# Editing a three-helix minibinder against a putative HD-superfamily hydrolase

A methionine, set among small alanines on a helix, marks the binding site on this target, a putative HD-superfamily hydrolase from Eubacteriales. The binder is a 63-residue minibinder. All structures and binding effects described here are computed, not measured.

Target sequence: MGKYSPEEMKKAFIMILAAVERPGITDLLGWLETTDFYTAPASTKYHGAYKGGLLEHSLNVYERLLKLAAGYDLDSIAIVGLLHDLCKAEFYKESTRNQKDEQGKWQQVPCYTFNDQFPAGHGEKSVMLIMRFIRLTDEEIMAINWHMGGFDIRAHGYGLQEAWGKYPLAVMAHIADLEATWLDETGVKK

Starting binder: SYEEFLKLQEKRAELKEKLRKAKGEEEVRELAKEIEEVFRKKVRIAAEESPRAKFVLEILDSR

Folding the sequences together gives this model.
């Protein structure tokens, strides 16, 4: 849990994204209200594995990207940072698993598991979902599509290398994601 | 205020239209600066509503 309330984080996200001048932003924001984006976790186990973790992670990545991407269009930075993990909306569900308590007795404890409602991938899924509402530049597409970097299951081909060689924002987005995950969010659990 | 935020949105749309029609590097550069300043003003309003948004201003001011 960060130092800001879920309500503070949600308002910051909405107002920063609303500052973006891209036709369709209002429709995208309206759609997000119909999803679990603002309450979803960022992962099942480590960083952001709690209610609101996805929202918090999205803000942390945007903050890191804004520091890295000096000279880039501020709309592009906000779009890439805030929306790169949109693929995790409607992707997890609350569940339980067995775990021993301090007395050694088995108890059911809450956890998150996978229930992907649109199984189109990860970065490419985020691009697909965003482009239903707003147009993206080629560099924005590549930054979002490849934000997993070397952890992407598609990284074995040469596509990642070509994207990074042509689109510096894609490199910066991956770096921002690593920094948010490992420098801002490591060990945080609900 | 929200009313102030809406006025800034109208101003930015006007500036973007001018940028689309702009000729010459000097005019493009000056319009881009104006567009970025409008974004900063919108975020200032956001930071008044949520302290979580303040980092944007701090980072932009440090550039």
């Amino acid at each position: 849990m960060g130092k800001y309330s879920p309500e503070e984080m949600k308002k910051a996200f909405i107002m920063i994204l609303a500052a973006v001048e891209r036709p369709g932003i209002t429709d995208l924001l309206g759609w997000l209200e119909t999803t679990d984006f603002y309450t979803a976790p960022a992962s099942t186990k480590y960083h952001g594995a709690y209610k609101g973790g996805l929202l918090e992670h999205s803000l942390n990545v945007y903050e890191r990207l804004l520091k890295l991407a000096a000279g880039y269009d501020l709309d592009s930075i906000a779009i890439v940072g805030l929306l790169h993990d949109l693929c995790k909306a409607e992707f997890y569900k609350e569940s339980t698993r067995n775990q021993k308590d301090e007395q050694g007795k088995w108890q059911q404890v809450p956890c998150y598991t996978f229930n992907d409602q649109f199984p189109a991938g990860h970065g490419e899924k985020s691009v697909m979902l965003i482009m239903r509402f707003i147009r993206l530049t080629d560099e924005e597409i590549m930054a979002i599509n490849w934000h997993m970097g070397g952890f992407d299951i598609r990284a074995h081909g040469y596509g990642l290398q070509e994207a990074w060689g042509k689109y510096p924002l894609a490199v910066m987005a991956h770096i921002a994601d690593l920094e948010a995950t490992w420098l801002d969010e490591t060990g945080v659990k609900k | 205020s929200y009313e102030e935020f809406l006025k800034l949105q109208e101003k930015r749309a006007e500036l973007k239209e001018k940028l689309r029609k702009a000729k010459g590097e000097e005019e493009v550069r000056e319009l881009a600066k104006e567009i970025e300043e409008v974004f900063r003003k919108k975020v200032r309003i956001a930071a008044e509503e949520s302290p979580r948004a303040k980092f944007v201003l701090e980072i932009l001011d440090s550039r």

The binder's first helix offers Arg12 and Lys16 to the target's acidic Glu21 and Asp75. Its second crosses target Met15, Ala19 and Leu74, and its third runs from target Tyr4 past Glu63 to Leu66. Each variant is built on and compared with the best design so far, called the parent.

## 1. R12N + R63M

Scoring R12N + R63M suggests far poorer predicted binding. In the parent, binder Arg12 pairs with target Asp75 and hydrogen-bonds to the Ala19 backbone, while binder Arg63 bonds to the backbone of target Leu66. Asparagine lacks arginine's reach and charge, and methionine's side chain donates no hydrogen bond. The variant cannot be placed reliably, so either loss may be responsible.

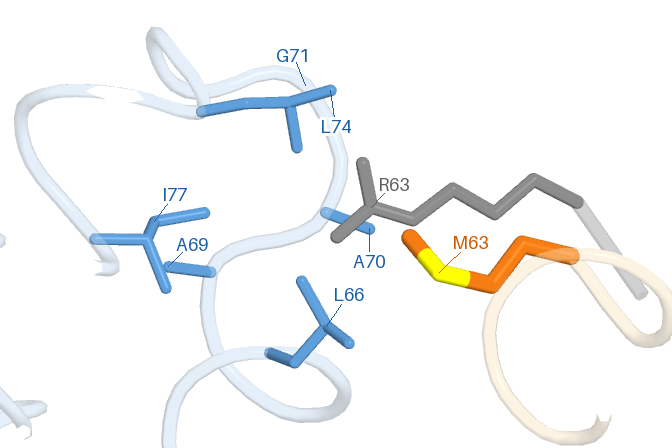
Binder edit R63M, with the old side chain gray, the new one orange, and target residues including Leu66, Ala70 and Leu74 blue. These views use one predicted model apiece and draw its polar contacts as dashes; the text goes by what most predictions agree on, which may be fewer bonds.

## 2. Q9K + F55I

The predicted effect of Q9K + F55I on binding, judged against the parent, is an improvement. Binder Gln9 only grazes the target, whereas Lys9 hydrogen-bonds to the backbones of target Ala18 and Val20 and forms a salt bridge with Glu21.

Binder Ile55 keeps target Glu63 but trades phenylalanine's contacts with Ile16 and Tyr62 for Tyr4, and binder Val56 picks up target Ile16. The new polar bonds, the repacking or both could account for the gain. This variant becomes the parent.

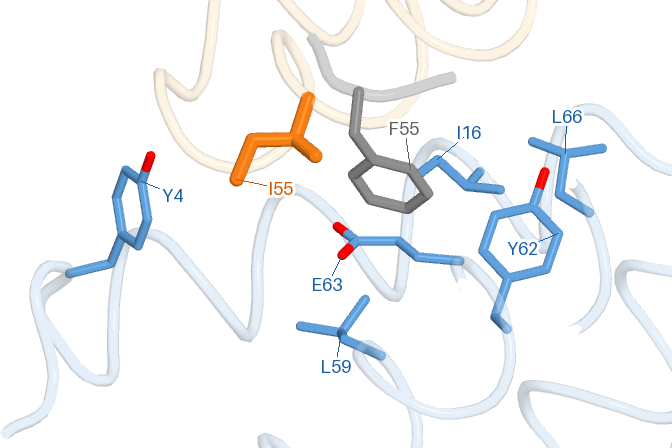
Binder edit F55I beside target Tyr4, Ile16, Tyr62 and Glu63.

## 3. E49M + R63Q

The E49M + R63Q variant is expected to bind more weakly than the parent. Binder Met49 rests against target Lys11 and Met15 as glutamate does, and binder Gln63 keeps the backbone bond to target Leu66. These local contacts explain little, although farther away binder Lys9 loses its hydrogen bonds and salt bridge.

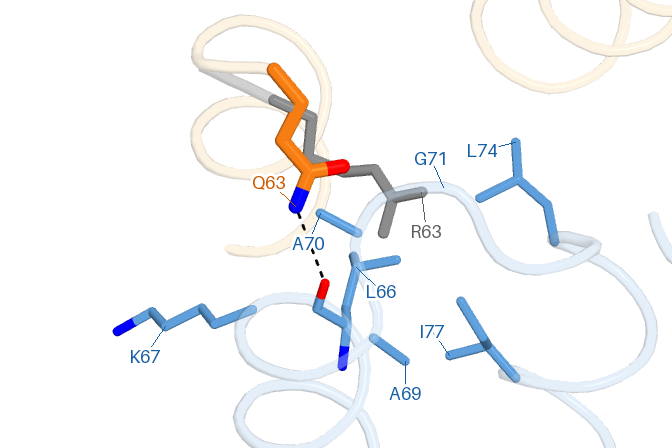
Binder edit R63Q near target Leu66, Lys67 and Ala70.

## 4. I45V + S50T

Modelling I45V + S50T suggests poorer binding. Binder position 45 only brushes target Met15 with either side chain. Binder Thr50 retains serine's hydrogen bond to the backbone of target Glu8 and adds packing there. Binder Lys9 again loses its polar bonds, which may contribute, though neither edit can be singled out.

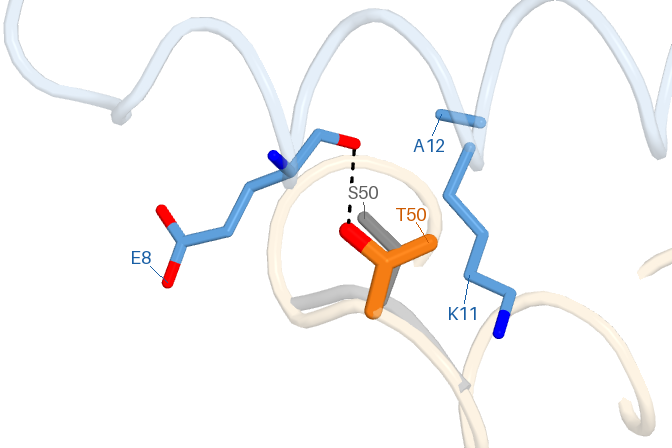
Binder edit S50T with target Glu8, Lys11 and Ala12.

## 5. K9R + E49L

The computed effect of K9R + E49L is a reduction in binding. Binder Arg9 keeps the positive charge but makes none of lysine's bonds to target Ala18, Val20 and Glu21, perhaps because its broader tip fits less well. Binder Leu49 stays on target Met15 but leaves Lys11, whose charge it cannot complement.

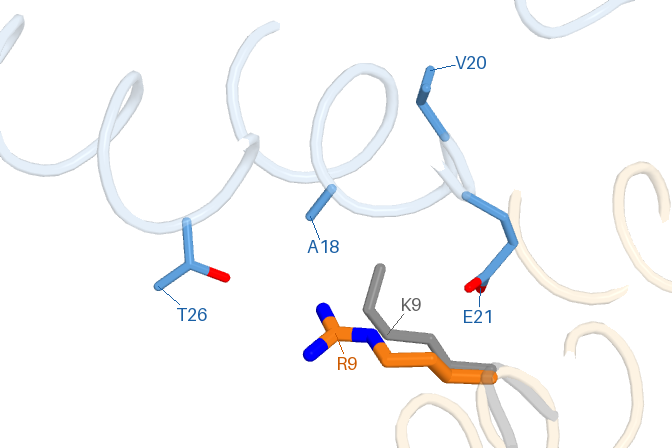
Binder edit K9R near target Ala18, Val20 and Glu21.

## 6. I59N + R63Y

The I59N + R63Y variant is predicted to bind far more weakly than the parent, and has no dependable bound structure. Binder Ile59 normally lies against target Glu63, Leu66 and Lys67, and polar asparagine probably covers their nonpolar portions poorly. A rigid tyrosine at binder position 63 may also forfeit the backbone bond to target Leu66.

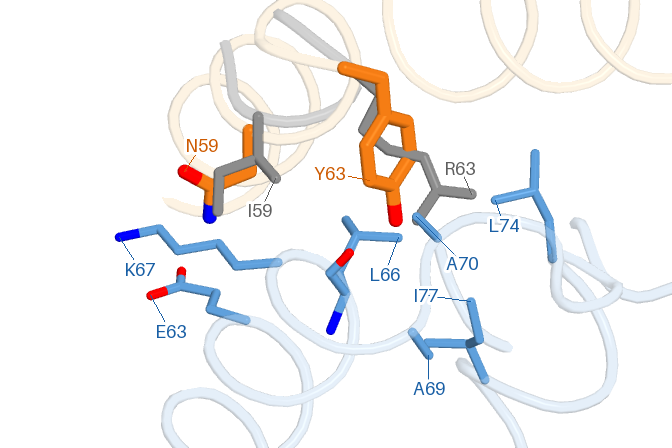
Binder edits I59N + R63Y, laid onto the parent's pose, with target Glu63, Leu66, Lys67 and Ala70.

## 7. R52W + I59K

Scoring R52W + I59K points to much poorer predicted binding. In the parent, binder Arg52 nestles among target Tyr4, Met9, Ala12 and Leu59, hydrogen-bonds to Asn60 and pairs with Glu63. Tryptophan cannot supply that flexible stem and charged tip, and binder Lys59 puts a charge at a packing position. Both explanations are inferences, since the variant's placement is uncertain.

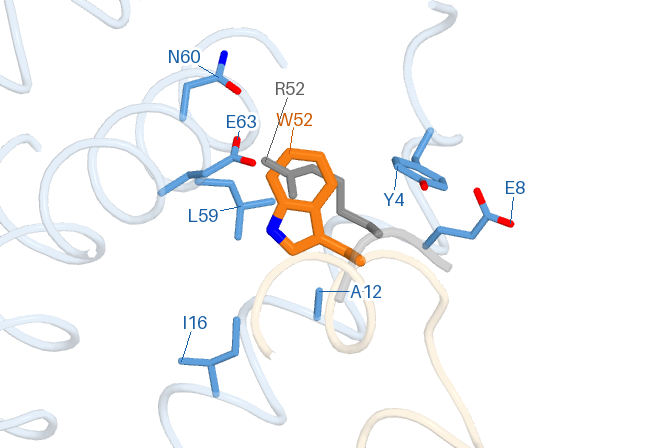
Binder edit R52W among target Tyr4, Ala12, Leu59, Asn60 and Glu63.

## 8. K9R + S50D

The modelled effect of K9R + S50D is a large reduction in binding, with no trustworthy pose. K9R also appears in the milder loss of variant 5, which casts suspicion on S50D without isolating it. Charged aspartate cannot donate a hydrogen bond to the backbone of target Glu8 as serine can, and may repel that glutamate.

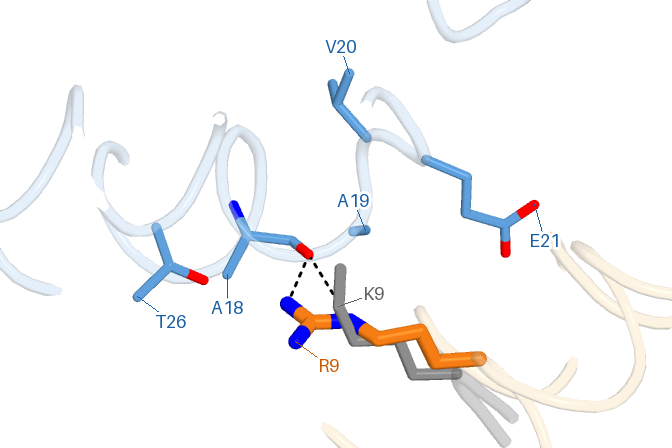
Binder edit K9R beside target Ala18, Ala19, Val20 and Glu21.

## 9. P51V + R52I

The P51V + R52I variant is expected to show weaker binding than the parent. Binder Val51 gives up proline's contacts with target Tyr4 and Glu8, and binder Ile52 leaves the arginine's pocket for target Lys11 and Met15. The whole binder shifts, taking its Phe5 off the target. New salt bridges to target Glu21 and Asp73 apparently do not compensate.

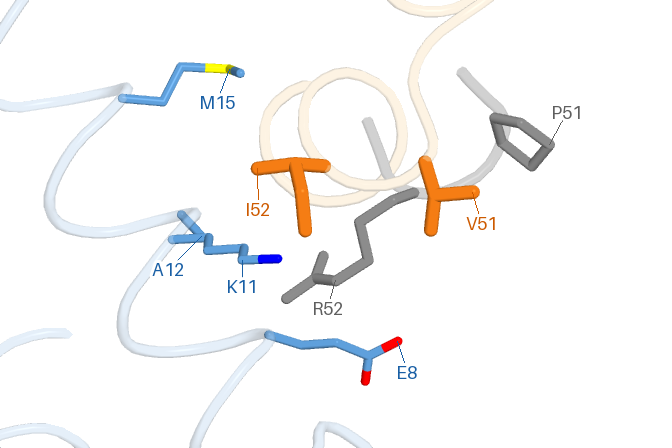
Binder edits P51V + R52I, with the parent laid onto the new pose, near target Glu8, Lys11, Ala12 and Met15.

## 10. K23T + K42M

Modelling K23T + K42M suggests better binding. Binder position 23 sits in a loop with no lasting target contact before or after. Binder Met42 gives up lysine's bond to the backbone of target Ala19 and its salt bridge with Glu21, but keeps the packing on Ala19. A nonpolar chain may suit that alanine better, though K23T could contribute indirectly.

Nearby, binder Arg12 gains a backbone bond to target Ala19 and binder Ala13 meets target Glu21, while binder Lys9 keeps only its bond to target Ala18. Both edits carry forward into the new parent.

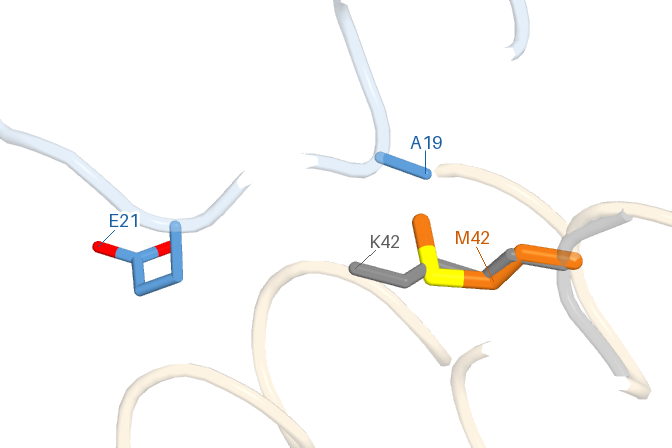
Binder edit K42M with target Ala19 and Glu21.

## 11. E36T + S50T

The predicted effect of E36T + S50T is about neutral, and the parent stays. Binder Thr36 still touches target Leu74, and binder Thr50 still bonds to the backbone of target Glu8. Threonine therefore seems tolerable at position 50, so the loss in variant 4 may reflect I45V or the different parent.

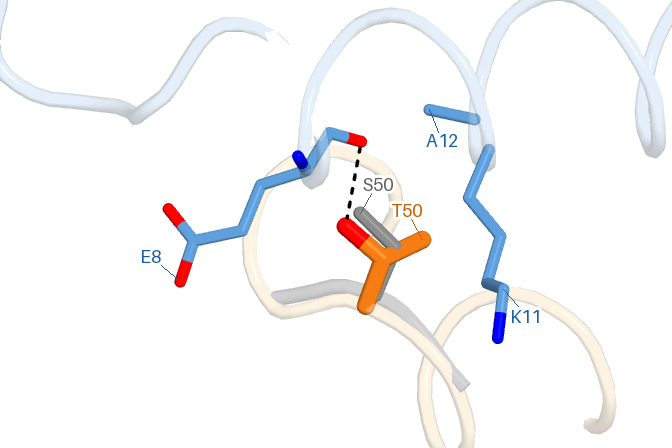
Binder edit S50T against target Glu8, Lys11 and Ala12.

## 12. A46Q + I59M

The A46Q + I59M variant is predicted to bind much more weakly, and no reliable complex emerges. Binder Ala46 sits directly against target Met15, where a longer, polar glutamine may not fit. Methionine keeps binder position 59 hydrophobic but lacks the branched shape that isoleucine presents to target Leu66.

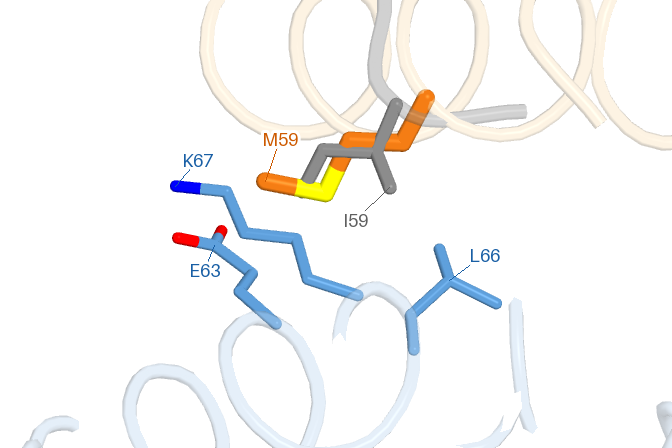
Binder edit I59M beside target Glu63, Leu66 and Lys67.

## 13. R12K + S50N

Scoring R12K + S50N suggests essentially unchanged predicted binding, and neither edit is kept. Binder Lys12 reproduces arginine's bonds to target Ala19 and Asp75. Binder Asn50 preserves the backbone bond to target Glu8, though it leaves Lys11 and Ala12. Conserving these polar interactions may be what lets the interface absorb some rearranged packing.

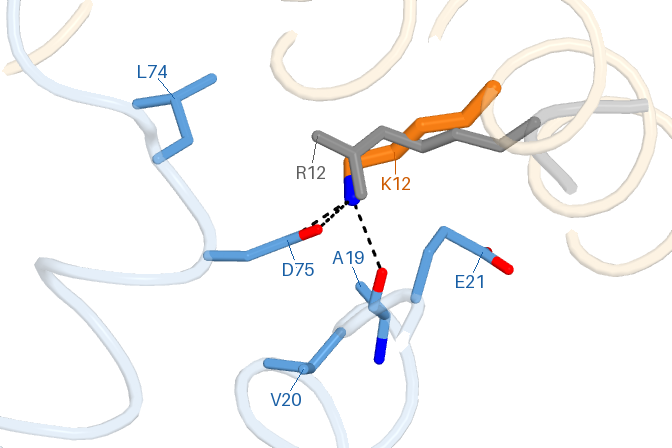
Binder edit R12K near target Ala19, Glu21 and Asp75.

## 14. A46M + I55H

The computed effect of A46M + I55H is a reduction in binding. Binder Met46 reaches target Ile16 as well as Met15, and binder His55 hydrogen-bonds to target Glu63 but leaves Tyr4. Binder Phe5 loses target Met15, Ala18 and Ala19, possibly because added bulk at position 46 holds it away. Binder Lys9 regains its salt bridge with target Glu21, apparently without making up the difference.

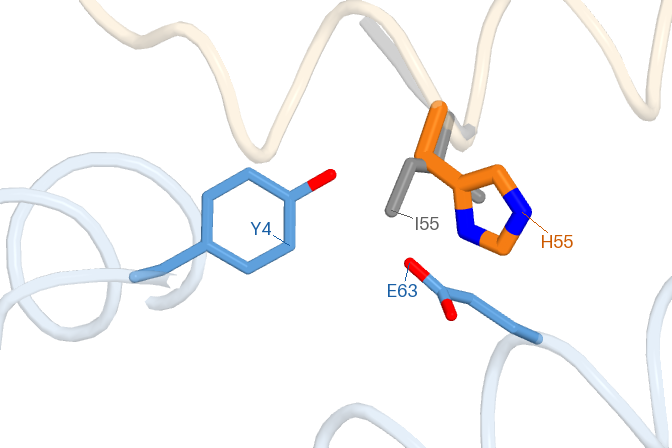
Binder edit I55H with target Tyr4 and Glu63.

## 15. K16F + R52K

The K16F + R52K variant is expected to bind far more weakly than the parent, and its position on the target is unresolved. Phenylalanine cannot replace the salt bridge from binder Lys16 to target Asp75. Binder Lys52 retains a charge, but its smaller tip may not engage target Asn60 and Glu63 together.

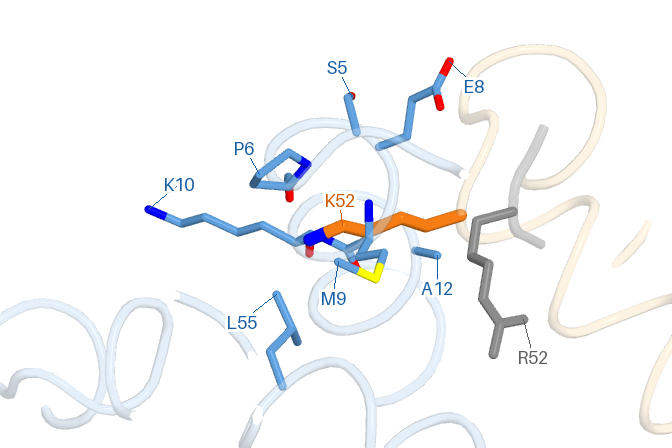
Binder edit R52K, laid onto the parent's pose, near target Glu8, Met9 and Ala12.

## The resulting design

The best design is variant 10, which carries Q9K + K23T + K42M + F55I and is predicted to bind far better than the starting binder.

Final binder: SYEEFLKLKEKRAELKEKLRKATGEEEVRELAKEIEEVFRKMVRIAAEESPRAKIVLEILDSR

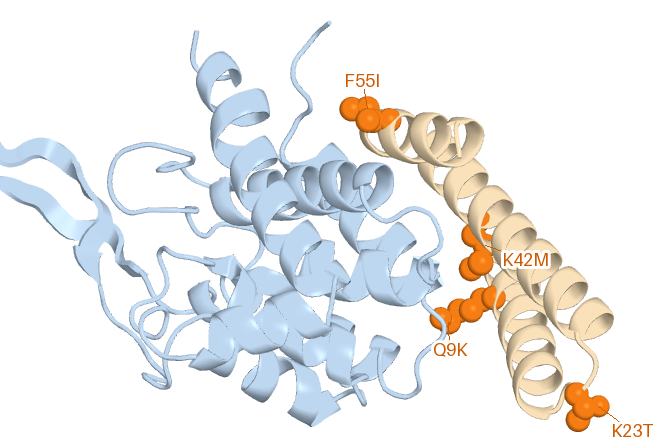
The whole final complex, with the target pale blue, the binder pale orange and the side chains changed by Q9K + K23T + K42M + F55I as orange spheres.

## What the predictions favor

Because the edits come in pairs, preferences at single positions remain inferences. The predictions favor arginine at binder position 52, where it combines packing with bonds to target Asn60 and Glu63. They also favor positive charges at binder positions 12 and 16 facing target Asp75, with arginine or lysine serving at 12. Lysine appears preferable to arginine at binder position 9, beside the backbone of target Ala18.

Over target Met15 and Ala19, the favored binder surface is nonpolar: Phe5, Phe39, Met42 and a small Ala46. Along the binder's third helix, branched Ile55, Val56 and Ile59 supply packing, followed by Arg63 bonding to the backbone of target Leu66. Binder position 50 suits a small, neutral hydrogen-bond donor for the backbone of target Glu8.

The changes to avoid are those that accompany predicted losses: replacing binder Arg52, Ile59 or Arg63, enlarging Ala46, making Glu49 hydrophobic, putting an acid at position 50, or removing the positive charge at 12 or 16.